The starting design was an 81-residue minibinder, with four strands and two helices, set against the cell division protein FtsX from Dactylosporangium matsuzakiense.

Target sequence: MLVRHSAQSASRARACTPVQARAFLWPDATPSQTEHLHAAIAASPEISDYGFESREEAFERFKHQFADAPELVAAARVDDLPSNFWFDLPCAADFPAVQARLKPLASDVTCPCVPDPQADRSVQPADSPSTSQSPRR

Starting binder: GKFTINMERDKSKGLLIVTVMGNSKGTVNMYFKGDPKEIAKKAFKELKKVKSFEDLKKRAEKIAKESEDLASYIHMKVSSQ

A model of the two together, with the target as the first chain:
Amino acid sequence: MLVRHSAQSASRARACTPVQARAFLWPDATPSQTEHLHAAIAASPEISDYGFESREEAFERFKHQFADAPELVAAARVDDLPSNFWFDLPCAADFPAVQARLKPLASDVTCPCVPDPQADRSVQPADSPSTSQSPRR
Amino acid sequence: GKFTINMERDKSKGLLIVTVMGNSKGTVNMYFKGDPKEIAKKAFKELKKVKSFEDLKKRAEKIAKESEDLASYIHMKVSSQ
């Protein structure tokens, strides 16, 4: 069933940068842990679409992403890769709130967002390693 | 413990994200900009050997140091629990 949402039933969507993020399951995640993460993703109003990726599917994606690096692909096995949920955020600004909601139910929640090294440093504990550098060339 | 590795590559941004996750809920996220293919090969080989979260932190720092000349931006975030 196609979503029947139209411009006339909702006000103009705010301009945003979309992003696809991922919530990863632990290496030994149980079906119950997987179902809990799934339910939280499905209930998140910021998420426009999502799907599950098995370890086998994650391995296929990895092979595709690194088809130009056959030595890397040959070194990997399916069990090296995590099962996960991908999810679409029409507005990347929503990622911190979604990450905070999902993190207790997941091994990690990430996006391909370029982090701000200055923001990380300003909130880092004193003894955490910080290897970020933006050299000017 | 058992660890898994996710690598996310965005060729248009020149970005590589490496996430290593264990059952003890310890994670390392590493971000690289530049030529991600050579970094990805070295990182994967090194991170497959990880035996503990302390070992993960040491190996991640090694990869970051060895990659400074190959990436214009390196960021690492370490979290546990």

The binder's first strand ran along target F24 and P82, with a backbone hydrogen bond from I5 to target D80. Its first helix met target F66, L72 and A76, while the rest of its sheet reached target D108 and the proline-rich stretch beyond. All structures and binding effects described here were computed, and none was measured at the bench.

The first mutant, N29->T + S79->K, improved predicted binding. On strand 3, T29 kept the asparagine's hydrogen bond to target D108, and threonine's branched side chain generally suits a strand. On strand 4, K79 reached target K103, which the serine had not. Binder D10 and L15 also settled against target P112. Either edit could have been responsible, and both were carried forward in the new incumbent.

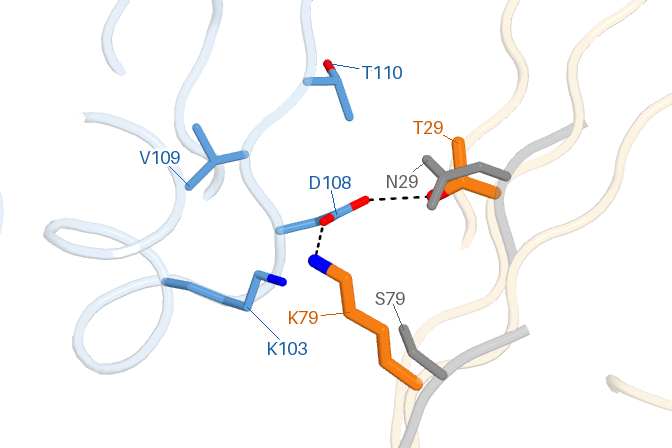
S79->K and N29->T near target K103 and D108, with old side chains gray, new ones orange and target residues blue. These views use one predicted model apiece and draw its polar contacts as dashes; only those that persist from model to model count as bonds in the text.

With T4->V + F44->Y, predicted binding was reduced. On strand 1, valine kept the threonine's contacts with target P27, D80, L81 and P82. On helix 1, the tyrosine hydrogen-bonded to target D80 but lost A75, so an extra polar bond was not enough to favor the pair.

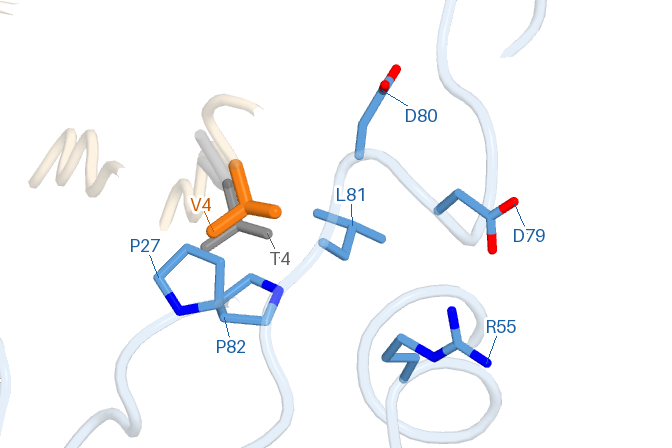
T4->V among target P27, D80, L81 and P82.

N6->K + I17->M reduced predicted binding. K6 gave up the asparagine's hydrogen bond to target R61 for a salt bridge with D108, and M17 on strand 2 lost the isoleucine's light contact around target P112. The binder moved, perhaps because a lysine sits uneasily beside an arginine.

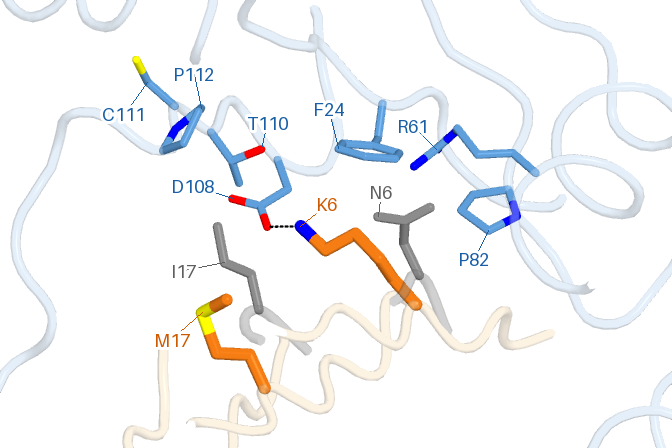
N6->K and I17->M with target F24, R61, D108 and P112.

Predicted binding fell for G22->H + Y31->I. Histidine at the strand 2 glycine still only grazed target W26 and P27. On strand 3, isoleucine lost the tyrosine's contact with target P115, and binder Y73 also left that proline as the binder repositioned.

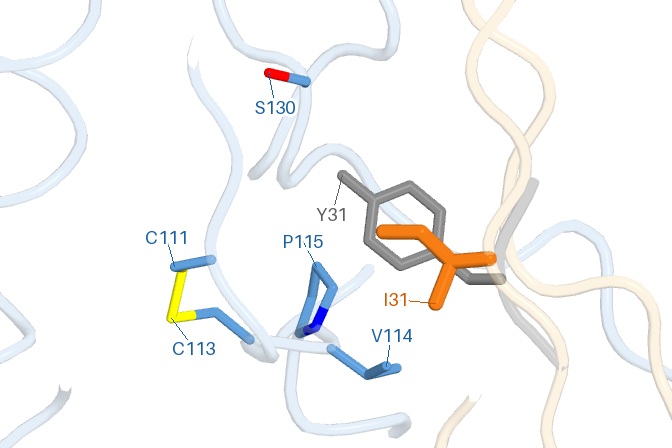
Y31->I near target V114 and P115.

N6->D + E68->K improved predicted binding. D6 still lay against target F24 and P82, but the hydrogen bond to R61 became a salt bridge. Binder position 68, on helix 2, had no lasting contact in either form. The new charge pair is therefore the likelier cause, although it was not tested alone. This mutant became the incumbent.

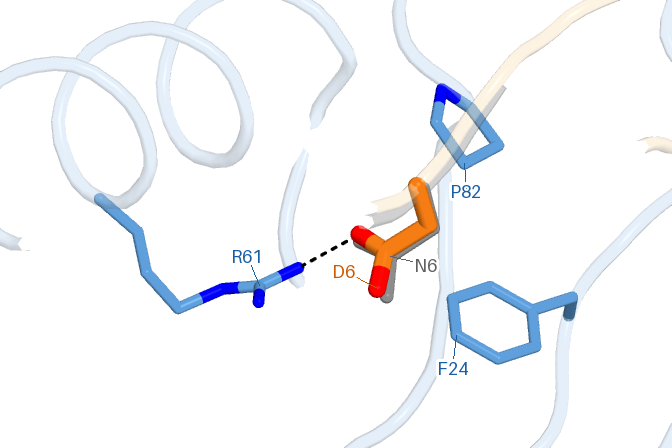
N6->D beside target F24, R61 and P82.

D6->F + G22->I lowered predicted binding. The phenylalanine lay against target R22, F24, R61 and P82, but neither it nor binder E8 made a salt bridge to R61. I22 merely brushed target W26. The added nonpolar surface apparently did not repay the lost charge pairing.

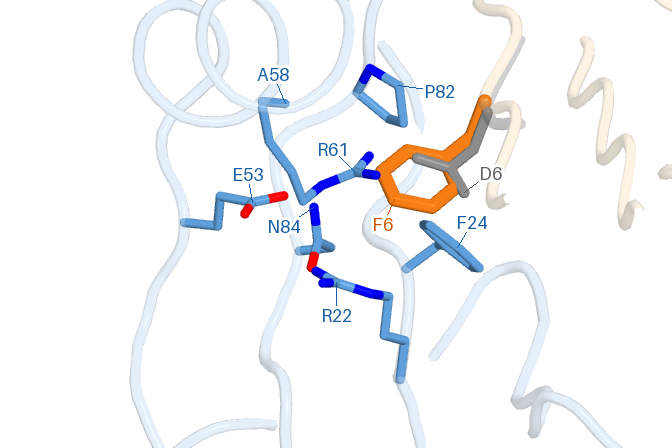
D6->F among target R22, F24, R61 and P82.

F3->Y + E8->A reduced predicted binding sharply. Position 3 only skimmed target P27 with either ring. Further along strand 1, alanine removed the glutamate's salt bridges to target R22 and R61, and the binder shifted. Leaving those arginines without the glutamate probably did most of the damage.

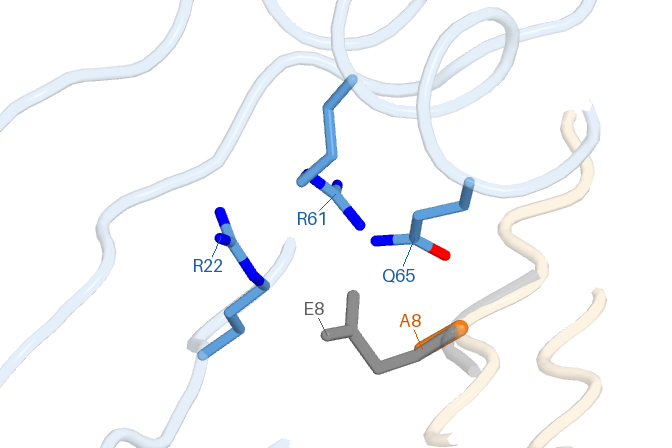
E8->A near target R22, R61 and Q65.

H75->Y + K77->E left predicted binding essentially unchanged, and the incumbent stayed. On strand 4, tyrosine rested against target P115 as histidine had, and the charge reversal fell at a position with no persistent target contact.

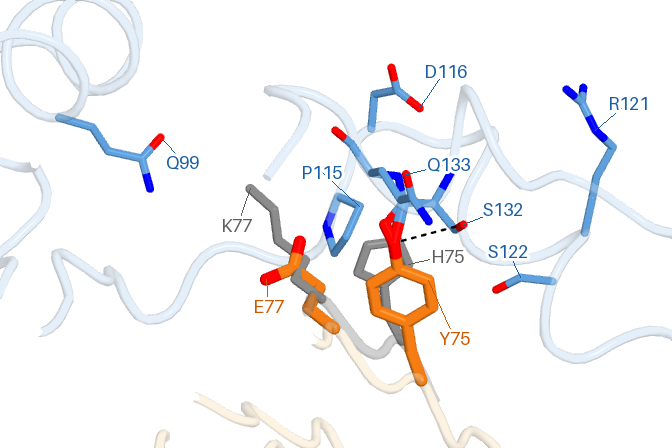
H75->Y and K77->E with target P115 and D116.

For K25->R + S72->W, predicted binding was reduced. On strand 3, arginine loosened the lysine's contact with target W26. On strand 4, tryptophan reached target P115, D116, P117 and D120, where serine had made no regular contact. However, the binder shifted and its K33 and Y73 lost target V114, so the new surface may have come at the expense of the existing fit.

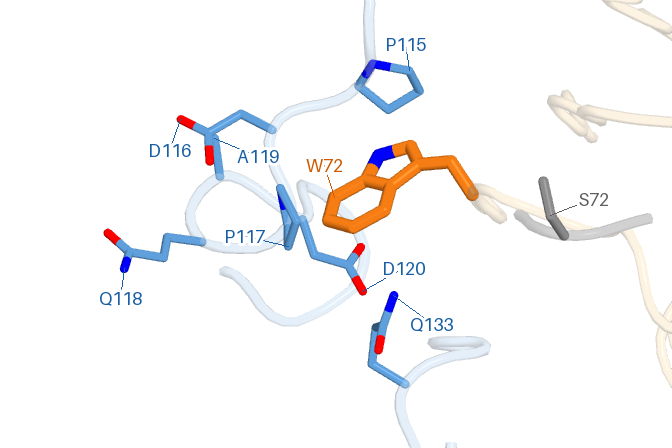
S72->W near target P115, D116, P117 and D120, with the old binder laid onto the new pose.

D6->F + S72->A brought a large drop in predicted binding. Binder position 72 stayed off the target, while F6 again sacrificed the salt bridge to target R61. The binder moved, E8 lost that arginine too, and M7 lost its backbone hydrogen bond to target Q65. The repeated loss at R61 pointed toward the phenylalanine.

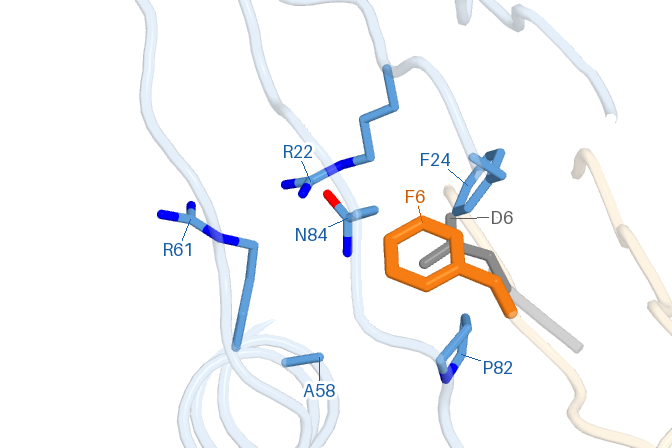
D6->F with target R22, F24, R61 and P82.

I5->E + K48->I greatly reduced predicted binding, and the complex could not be modelled reliably. In the incumbent, I5 had bonded backbone to backbone with target D80, while K48 on helix 1 paired with that aspartate and hydrogen-bonded to the backbone of target A75. Removing the lysine and adding an acid nearby plausibly turned attraction into repulsion.

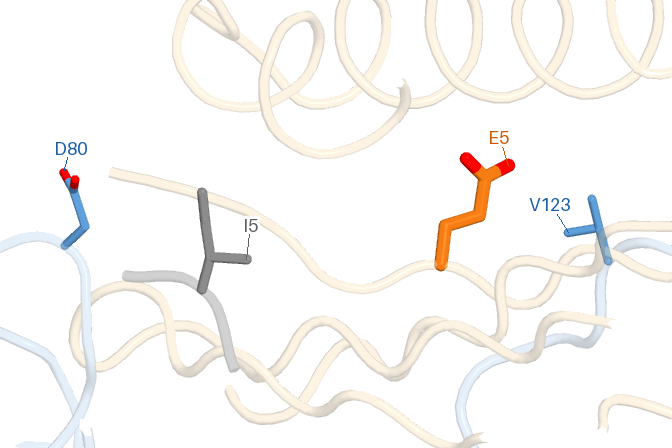
I5->E near target D80, with the mutant laid onto the earlier design's pose.

Predicted binding dropped steeply with I17->F + K25->H. F17 still touched target P112, but binder D10 and L15 lost that proline, and L15 also lost target V114, perhaps through crowding by the ring. H25 gave up the lysine's contact with target W26.

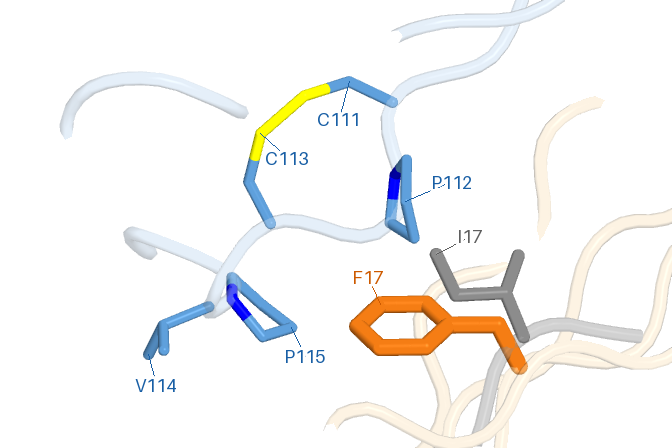
I17->F beside target C111, P112, C113 and V114.

Y73->F + K77->H reduced predicted binding. The strand 4 tyrosine had lain against target V114, P115 and P117, and phenylalanine held none of them, suggesting that the hydroxyl helped seat the ring. H77 made new hydrogen bonds to target K103 and D108, which did not rescue the pair.

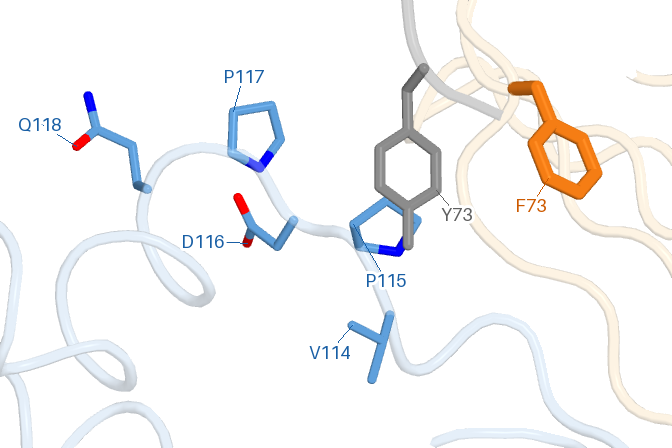
Y73->F near target V114, P115 and P117.

E8->Y + M76->N cut predicted binding substantially. Y8 touched target P112 in place of the glutamate's salt bridges to R22 and R61, and the binder shifted, echoing the alanine at this position. Binder position 76 on strand 4 had no settled contact either way, though asparagine could have weakened the fold.

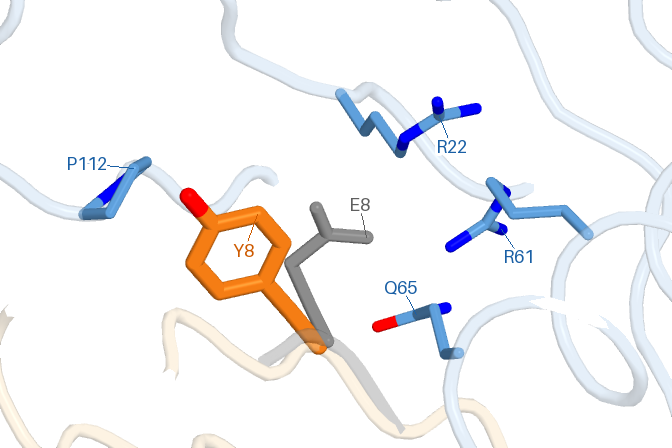
E8->Y with target R22, R61, Q65 and P112.

With Y31->L + M76->V, predicted binding was strongly reduced. Leucine kept the tyrosine's contact with target P115, and position 76 remained clear of the target. Binder K33 and Y73 lost target V114, and D10 lost target P112, but the contacts at the edited positions do not explain so large a fall.

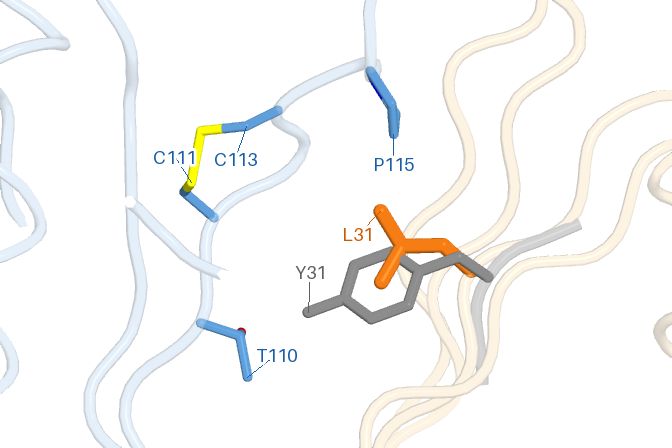
Y31->L near target C111, C113 and P115.

I5->N + D10->I produced a large reduction in predicted binding. Both strand 1 residues kept their contacts, N5 with the backbone of target D80 and I10 with target P112. Yet the binder shifted and lost hydrogen bonds to target Q65 and S107. Asparagine may support the strand less well than isoleucine, though the contacts leave the cause open.

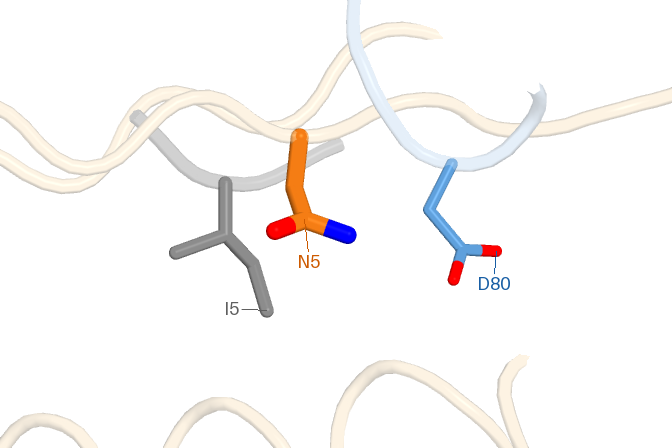
I5->N beside target D80.

D6->I + I74->R markedly reduced predicted binding. I6 still met target F24 and P82 but could not pair with R61, and binder T4 lost target L81 and P82 as the pose changed. Position 74 on strand 4 had no stable target contact, so any effect of its arginine was probably indirect.

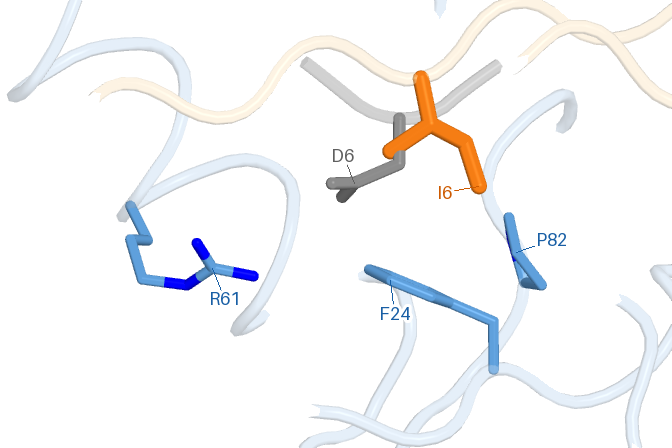
D6->I with target F24, R61 and P82.

Predicted binding fell a long way for T29->H + S72->L. H29 kept the hydrogen bond to target D108 and added contact with T110, while L72 stayed off the target. The binder shifted and its T27 lost its hydrogen bonds to target S107, suggesting that the ring was too bulky here.

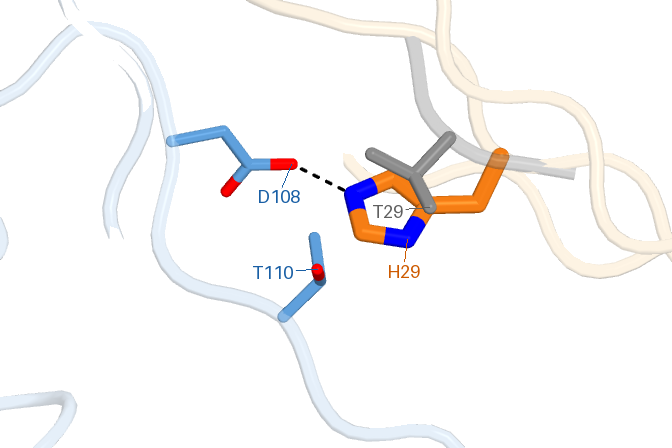
T29->H beside target D108 and T110.

The best design overall was thus the fifth mutant, carrying N6->D + N29->T + E68->K + S79->K. Its interface was modelled with confidence, and its predicted binding was much improved over the start.

Final binder: GKFTIDMERDKSKGLLIVTVMGNSKGTVTMYFKGDPKEIAKKAFKELKKVKSFEDLKKRAEKIAKESKDLASYIHMKVKSQ

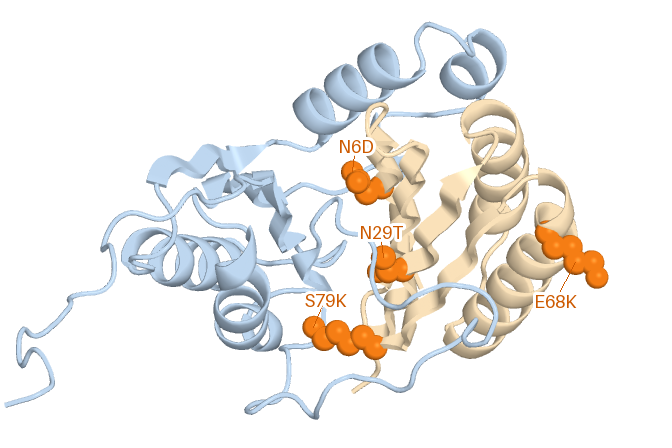
The whole final complex, with the target pale blue, the binder pale orange and side chains that differ from the start as orange spheres.

Since edits always came in pairs, the preferences at single positions are inferences. The predictions favored acids at binder position 6, facing target R61, and position 8, facing target R22 and R61. They also favored isoleucine at 5 and lysine at 48 around target D80, with phenylalanine at 44 against target L72 and A76. These features sat alongside the nonpolar contacts of binder M7 with target F62 and F66, and of M21 with target F24 and P82.

Across the sheet, the predictions favored compact polar residues at binder 27 and 29 for target S107 and D108, and lysine at 79 near target K103. The target's P112 to P117 stretch was best matched by aliphatic side chains at binder 15 and 17 and tyrosines at 31 and 73, with histidine or tyrosine at 75. The changes to avoid were removing the acids facing the arginines, adding negative charge near target D80, and enlarging binder 17, 22, 29 or 72. New contacts generally did not help predicted binding when established ones were displaced.